# Substitutions at the interface of a minibinder with a bacterial DUF4313 protein

The target is a bacterial DUF4313 domain-containing protein, with the sequence: MDITFAIVRAENADYLCHHANGIYVDVSNPMRTFVAGEDKFRLIEPDRSLERKEYRFRGQNCYLVPRFYANGWLALLLQSVEDESEYIVLSVNLEEMDALGLPDRTFIDVNHYPDAMAFLSANGLATDSGYKRRSGFVEYPMVMLNLALIYQHFPKTFQEADIDCF

The starting design is a minibinder of 72 residues: MNIFKKGNPAEIKARLAIYIRMAEKGELTGEEVEELIEELEAVENDKRYPILIQMLIKKLLELLRKIQKESQ

This is the structural model for those sequences.
Amino acid sequence: MDITFAIVRAENADYLCHHANGIYVDVSNPMRTFVAGEDKFRLIEPDRSLERKEYRFRGQNCYLVPRFYANGWLALLLQSVEDESEYIVLSVNLEEMDALGLPDRTFIDVNHYPDAMAFLSANGLATDSGYKRRSGFVEYPMVMLNLALIYQHFPKTFQEADIDCF
Amino acid sequence: MNIFKKGNPAEIKARLAIYIRMAEKGELTGEEVEELIEELEAVENDKRYPILIQMLIKKLLELLRKIQKESQ
Repeated sequence: MDITFAIVRAENADYLCHHANGIYVDVSNPMRTFVAGEDKFRLIEPDRSLERKEYRFRGQNCYLVPRFYANGWLALLLQSVEDESEYIVLSVNLEEMDALGLPDRTFIDVNHYPDAMAFLSANGLATDSGYKRRSGFVEYPMVMLNLALIYQHFPKTFQEADIDCF
Repeated sequence: MNIFKKGNPAEIKARLAIYIRMAEKGELTGEEVEELIEELEAVENDKRYPILIQMLIKKLLELLRKIQKESQ
């Protein structure tokens, strides 16, 4: 079974899905499926301009570069436009919580970047889940990621994850 | 059929969910049903998988066994 990625729009939401044989499965929820010819939805073509979208963060223009940590959690990096060797990491890889299998979750490094949550929210990249985890003296918030949007900034990270992460 | 190839747990969940929908739609051949049952029975009680994957395995096996019984 050859699995591909697709973006499904149903009602007012976009879902990053795995697809095979006319069946689309939300990567964040395997109980949410969309079946071609049976369910009402649209396929959304990836917006290639997002690959070069510049965000403003801490006085610099940056590209959004999604990556995966070795344990399968998504890492959010910002790469400086002016110096492409310069990165900051908005996420932090805390102790594994992946027993629930929620790949759209990550913790945000509010210790180094207290403005990171506002940045992510203002740009529609993530929303606060309300869950926090303490590590040392810092409580790190968990966010719910807009995977359909983030995927379009660097689709290769998602398409190649099987090869390297696991 | 290789639902459990090494790698991404998200793809394992997706393959299970897709096969569940295919089974519900009657889109599996008898040979595919037999191959899937063999693969799934090998891991049916494997507690190393996350609980959601274990539940999807059980659901798919239930559907496949029903299909196999009704084809006899």

The site centres on target strands carrying Ile3, His18, Ala20, Ile23 and Val25. Binder helix 1 lies across this largely nonpolar surface and reaches target Thr33, Val35 and Glu38. Helices 1 and 3 both meet target Pro30, while the binder's N-terminal loop touches target Phe166. All structures and binding effects described here come from computed models of the interface, and none is measured.

1. Lys5Asn with Arg21Phe is predicted to be strongly affinity-reducing. Binder Lys5 has no stable contact, whereas Arg21 in helix 1 rests against target Ile23 and hydrogen-bonds to Thr33. Phenylalanine cannot make that bond, which may contribute, but the variant cannot be placed reliably on the target. The starting design is kept.

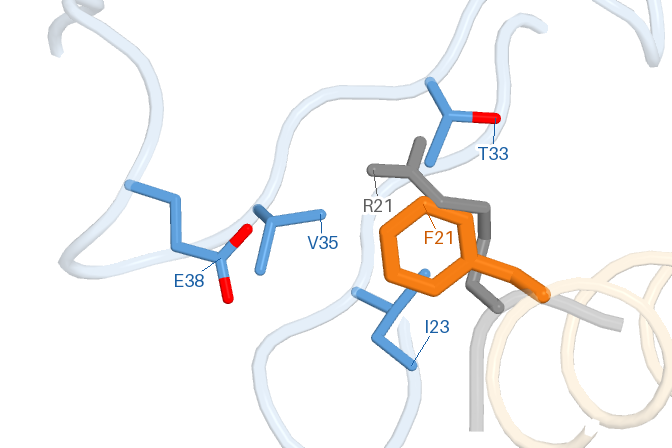
Arg21Phe, with the old side chain in gray, the new one in orange and target Ile23, Thr33, Val35 and Glu38 in blue. These views use one predicted model apiece and draw its polar contacts as dashes; the description keeps to bonds found in a majority of the models.

2. With Asn8Ser, Arg15Asn and Tyr19Gln, the binder is expected to bind far more weakly than the best design so far. Binder Arg15 and Tyr19 originally cover target Ile3 and Met1, respectively, while Asn8 has no regular partner. No dependable bound structure emerges, perhaps because the smaller polar replacements in helix 1 leave those nonpolar residues uncovered.

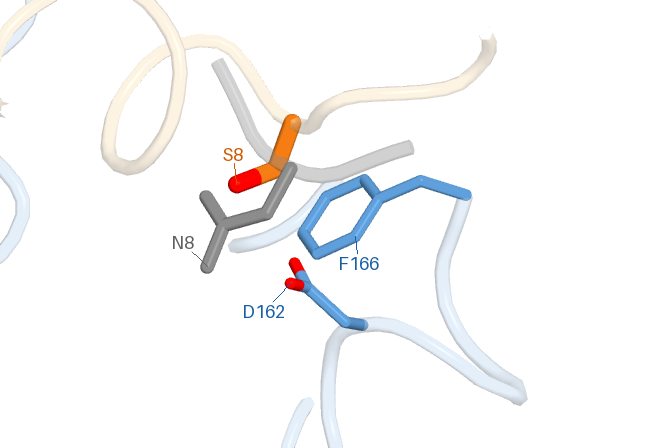
Asn8Ser, superimposed on the earlier design's pose, with target Asp162 and Phe166.

3. For Gly7Ile with Met22Gln, the computed change in binding is a decrease. Binder loop position 7 loses a faint contact with target Asp162, and nearby binder Pro9 leaves target Phe166. Binder Gln22 grazes the same residues as the methionine did. A disturbed loop could explain the result, despite a new hydrogen bond from binder Arg15 to the backbone of target Met1.

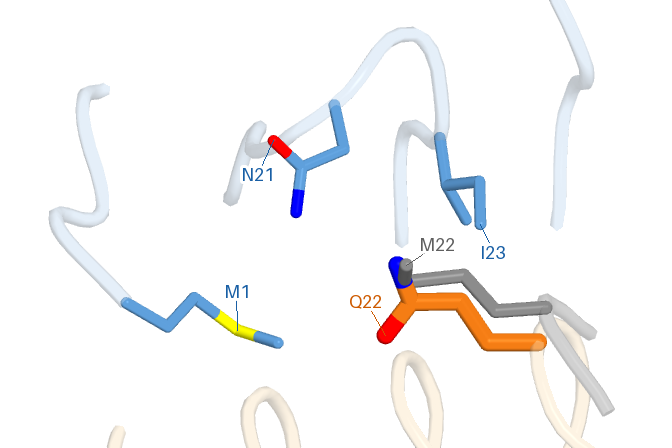
Met22Gln beside target Met1, Asn21 and Ile23.

4. Were the binder to take on Ala14Asn and Ile18Leu, the predicted result would be a large loss of binding. Both sit centrally on helix 1, Ala14 against target His18 and Ile18 among target Met1, Ala20, Ile23 and Val25. The variant has no convincing placement. A larger polar group at 14 or altered branching at 18 could spoil a close fit.

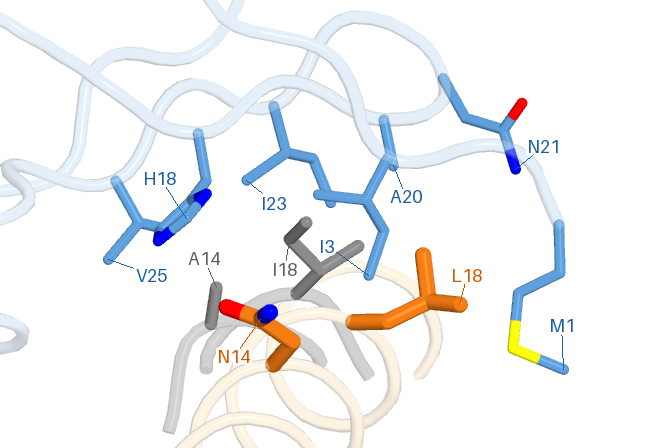
Ile18Leu and Ala14Asn among target Met1, Ile3, His18, Ala20, Ile23 and Val25.

5. Gly7Glu with Ile18Val is modelled as a probable severe impairment, and its bound arrangement is uncertain. Valine removes a carbon from the binder's central hydrophobic contact, while glutamate restricts the loop and puts a negative charge near target Asp162. Either could be responsible, and the starting design still stands.

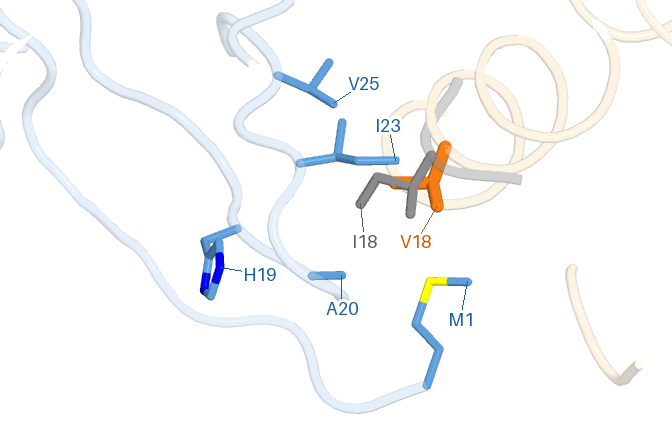
Ile18Val with target Met1, His19, Ala20, Ile23 and Val25.

6. Asn2Gly with Tyr49Leu is predicted to be affinity-enhancing. Binder position 2 has no lasting contact before or after. Tyr49, in a binder loop, also has none, but Leu49 meets target Phe166, where binder Ile12 now takes over from Pro9. Binder Ala14 also gains target Val25. Aliphatic packing around the aromatic ring is a plausible source of the gain, and both substitutions are carried forward.

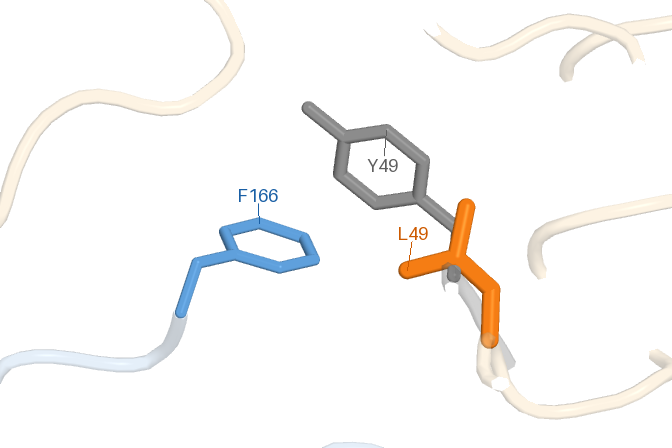
Tyr49Leu next to target Phe166.

7. With Asn8Ser and Ala10Met, the binder is expected to bind more weakly than the best design so far. Binder Asn8, by now against target Phe5 and His18, gives way to a serine that only brushes target Ala161. In the same loop, Met10 keeps alanine's contacts with target Val27 and Pro103 and adds His18 and Phe68. The extra packing apparently fails to offset the losses, which include binder Lys13 leaving target Pro30.

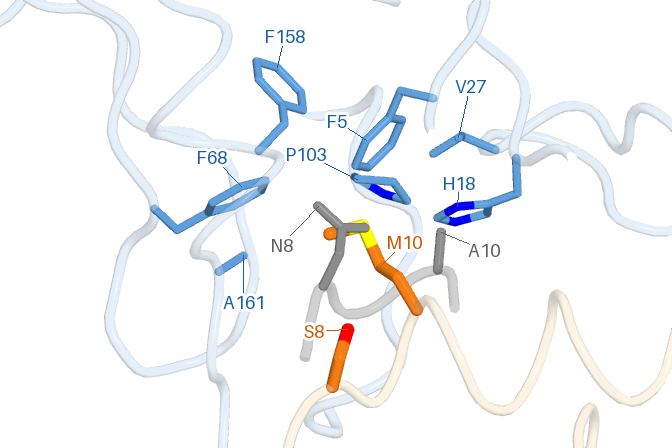
Ala10Met and Asn8Ser with target Phe5, His18, Val27, Phe68, Pro103 and Ala161.

8. For Gly7Leu with Lys25Tyr, the computed change in binding is a large decrease. Binder Gly7 now shares a main-chain hydrogen bond with target Ile163, which leucine does not preserve. On helix 1, tyrosine lies against target Val35 and Glu38 but forfeits lysine's salt bridge to the latter. Losing these polar links plausibly costs more than the added bulk returns.

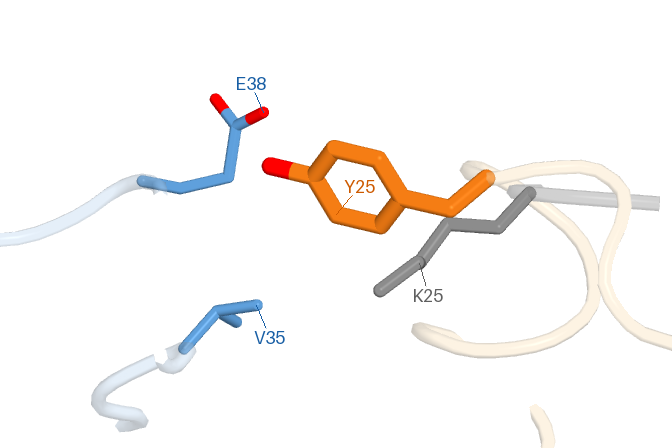
Lys25Tyr with target Val35 and Glu38.

9. Were the binder to take on Ala10Met and Lys25Leu, the predicted result would be an improvement in binding. Binder Met10 meets target Phe68 and Pro103, and Leu25 trades the salt bridge for nonpolar contact with target Val35. Binder Asn8 and Lys13 gain hydrogen bonds to the target backbone at Ala161 and Val27, respectively. Round 7 also carries Ala10Met, so the difference lies in keeping Asn8, adding Leu25, or both. Both substitutions are retained.

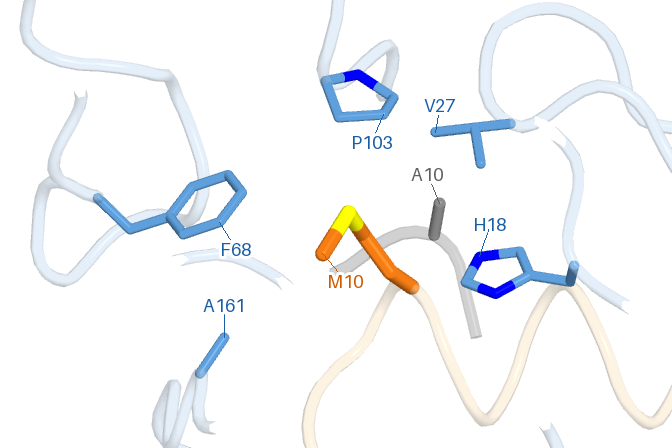
Ala10Met with target His18, Val27, Phe68, Pro103 and Ala161.

10. Lys6Phe with Glu11His is modelled as a probable impairment. Binder Lys6 loses its light contact with target Asp162, while position 11 stays marginal, near target Ile3 and now His18. Binder Asn8 and Pro9 both leave target Ile163, and the bond to target Ala161 disappears. The lysine may help hold the loop beside the target's acidic C-terminal tail.

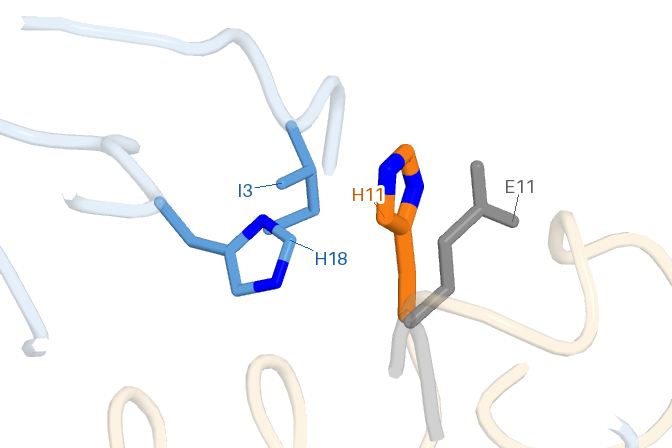
Glu11His near target Ile3 and His18.

11. Leu25Phe with Leu49Phe is predicted to be affinity-reducing. The rings keep the leucines' partners, target Val35 and Phe166, and binder Phe25 also reaches target Glu38. However, binder Asn8 and Lys13 lose their hydrogen bonds to the target backbone, suggesting that the extra bulk shifts how the binder sits.

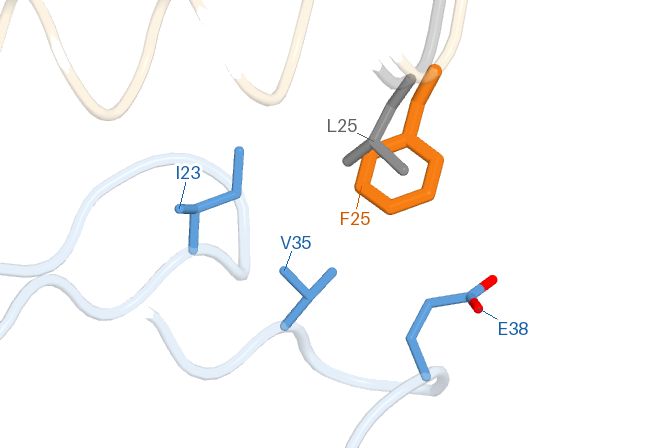
Leu25Phe with target Ile23, Val35 and Glu38.

12. With Asn8Ser and Ala14Gly, the binder is expected to bind more weakly than the best design so far. Binder Ser8 bonds to target Ala161 through its main chain but lacks asparagine's contact with target Ile163. Binder Gly14 only skims target Ile3 and His18. Removing alanine's methyl group may loosen that fit and destabilise helix 1, although the two substitutions cannot be separated.

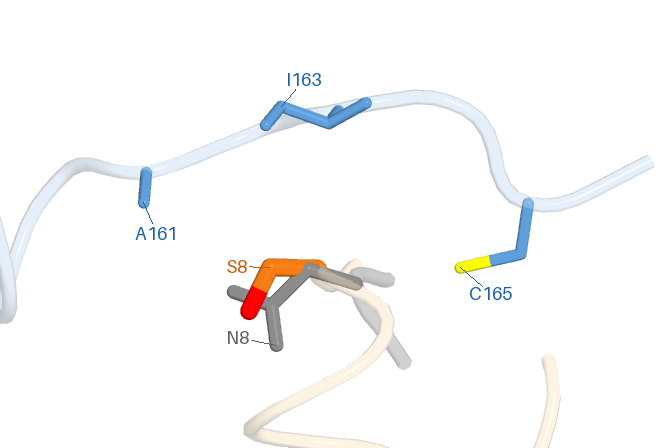
Asn8Ser with target Ala161, Ile163 and Cys165.

13. For Glu27Arg with Lys59Arg, the computed change in binding is an increase. Glu27, in a binder loop, hardly reaches target Ile23, whereas arginine forms a salt bridge with target Glu38, restoring a type of pairing lost in round 9. Position 59 in helix 3 has no persistent contact in either form, so the charge reversal is the likelier cause. Both are carried forward.

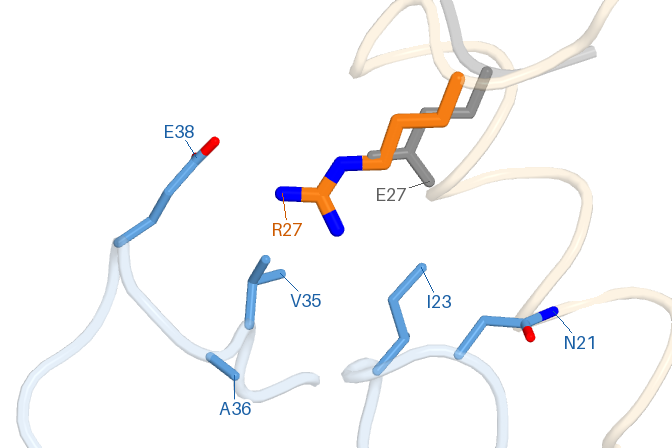
Glu27Arg with target Asn21, Ile23, Val35, Ala36 and Glu38.

14. Were the binder to take on Ile3Leu and Ala14Thr, the predicted result would be a loss of binding. Binder position 3 remains without a stable partner. Thr14 adds a hydrogen bond to target His18 and contact with Val25, yet binder Lys13 loses its bond to target Val27 and binder Ile53 leaves target Leu100. The branched side chain may gain locally while displacing the binder elsewhere.

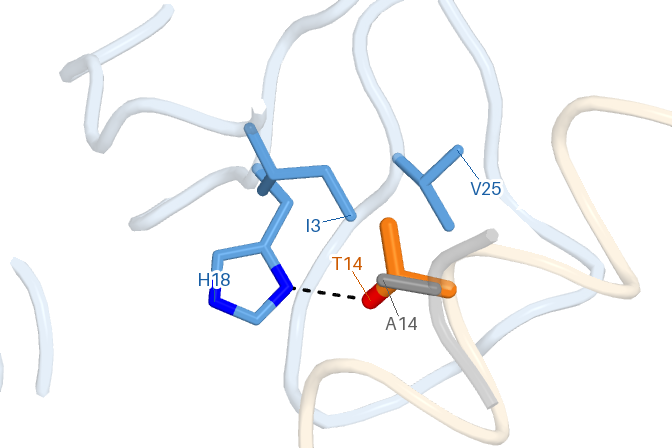
Ala14Thr facing target Ile3, His18 and Val25.

15. Met10Ala with Arg27Lys is modelled as a probable severe impairment. Binder Ala10 gives up methionine's contact with target Pro103, and Lys27 merely grazes target Val35, with no salt bridge to Glu38. Positive charge alone thus seems insufficient to secure that pairing from position 27, though either loss could dominate the outcome.

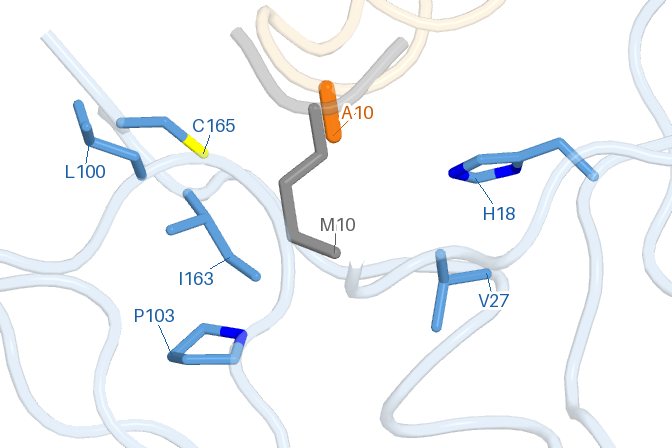
Met10Ala with target His18, Val27, Leu100, Pro103, Ile163 and Cys165.

16. Met1Phe with Arg21Met is predicted to be affinity-reducing. The binder's first residue loses only a marginal contact. Binder Met21 still lies against target Ile23 and Thr33 and adds Val35, but the hydrogen bond to Thr33 is gone. Together with round 1, this suggests that the position benefits from arginine's polar tip as well as its aliphatic stem.

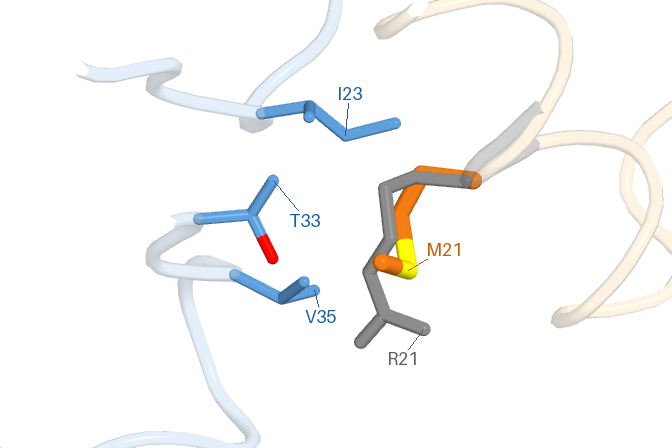
Arg21Met with target Ile23, Thr33 and Val35.

17. With Ala14Val and Pro50Ala, the binder is expected to bind far more weakly than the best design so far. Binder Val14 adds contact with target Val25, but the Lys13 and Ile53 contacts lost in round 14 disappear again. Binder Ala50 also abandons proline's hold on target Leu100 and Phe166. Crowding at 14 and a looser loop at 50 may compound each other.

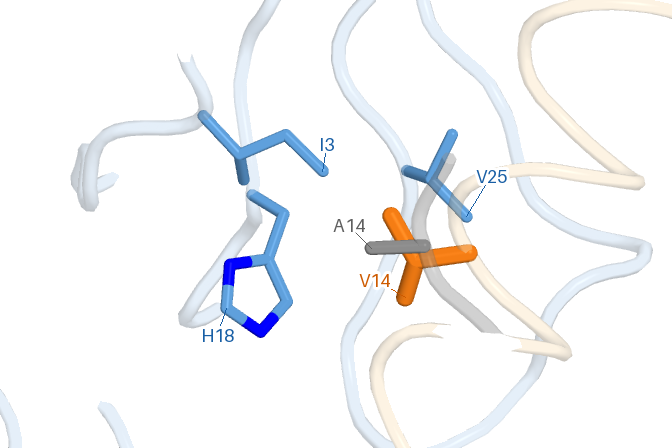
Ala14Val facing target Ile3, His18 and Val25.

18. For Lys13Glu, Leu25Lys and Ile53Lys, the computed change in binding is an increase. Binder Glu13 stays against target Pro30 but surrenders lysine's bonds to the target backbone. Restored Lys25 touches target Val35 and pairs with Glu38. In helix 3, Lys53 exchanges target Leu100 for contact with Phe166 and a hydrogen bond to the Cys165 backbone. Binder Phe4 and Lys6 also engage this tail, so a fuller grip there may explain the gain. All three are retained.

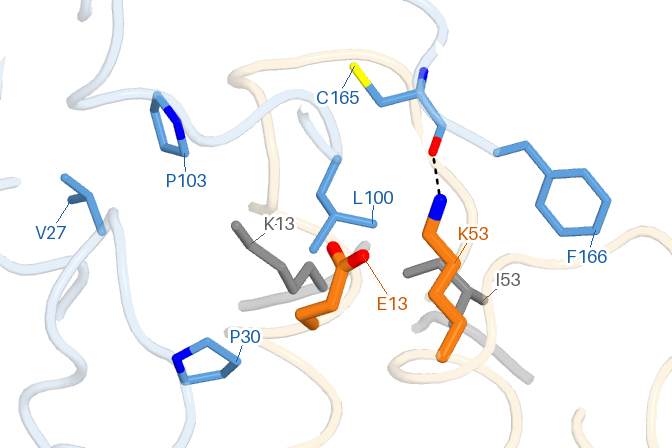
Lys13Glu and Ile53Lys with target Val27, Pro30, Leu100, Pro103, Cys165 and Phe166.

19. Were the binder to take on Lys6Met and Ala14Phe, the predicted result would be a large loss of binding. Binder Lys6 runs along target Asp162, Ile163 and Asp164, and Ala14 fits against target His18 and Val25. The variant yields no trustworthy complex. Phenylalanine is probably too large for that space, and methionine removes a charge suited to the aspartates.

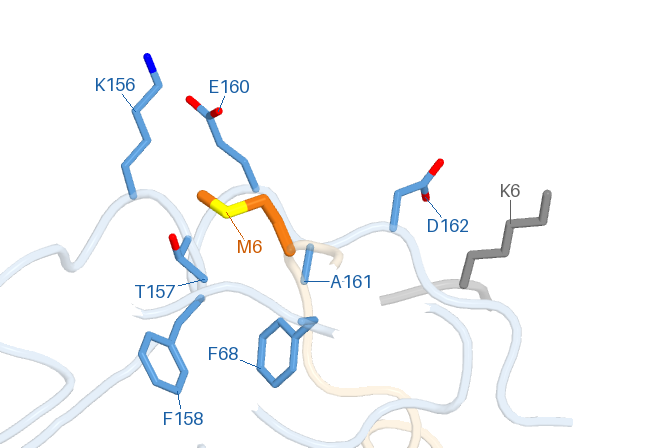
Lys6Met, superimposed on the earlier design's pose, with target Phe68, Lys156, Phe158, Glu160 and Asp162.

The best design overall is that of round 18, which has a confidently modelled interface and is predicted to bind far better than the start. It carries Asn2Gly, Ala10Met, Lys13Glu, Glu27Arg, Tyr49Leu, Ile53Lys and Lys59Arg, with position 25 returned to lysine.

Its sequence is: MGIFKKGNPMEIEARLAIYIRMAEKGRLTGEEVEELIEELEAVENDKRLPILKQMLIKRLLELLRKIQKESQ

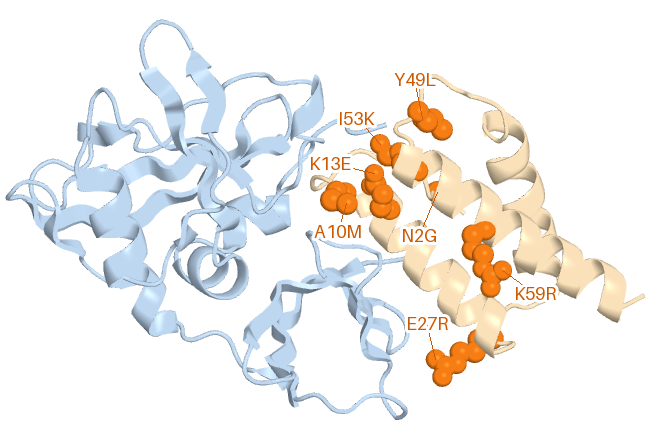
The final complex, with the target in pale blue, the binder in pale orange and side chains that differ from the start as orange spheres.

The predictions favor a closely fitted helix across the target's strands, with binder Ile18 in the hydrophobic patch around target Ile23 and Val25, and alanine at 14 against target His18. Binder Ala17, Leu52 and Leu56 supply nonpolar cover for target Pro30. Towards the edge, they favor arginine at binder position 21 for target Thr33 and a basic residue within reach of target Glu38. Binder Lys25 fills that role in the final design, as Arg27 does earlier, although leucine is also tolerated at 25.

The target's C-terminal tail provides the other main attachment. Here the favored binder loop has lysine at 6 beside the aspartates, glycine at 7 for main-chain bonding and asparagine at 8, followed by Pro9 and a long nonpolar Met10 against target Pro103. Binder Phe4, Ile12, Val43, Leu49 and Lys53 gather around target Phe166.

The predictions disfavor replacing binder Gly7, shortening Asn8, enlarging or shrinking Ala14, reshaping Ile18, making position 21 nonpolar and placing aromatic rings at 25. Because every substitution is tested alongside another, each preference is an inference from recurring patterns. Added local contact repeatedly fails to improve predicted binding when hydrogen bonds to the target backbone are lost without replacement.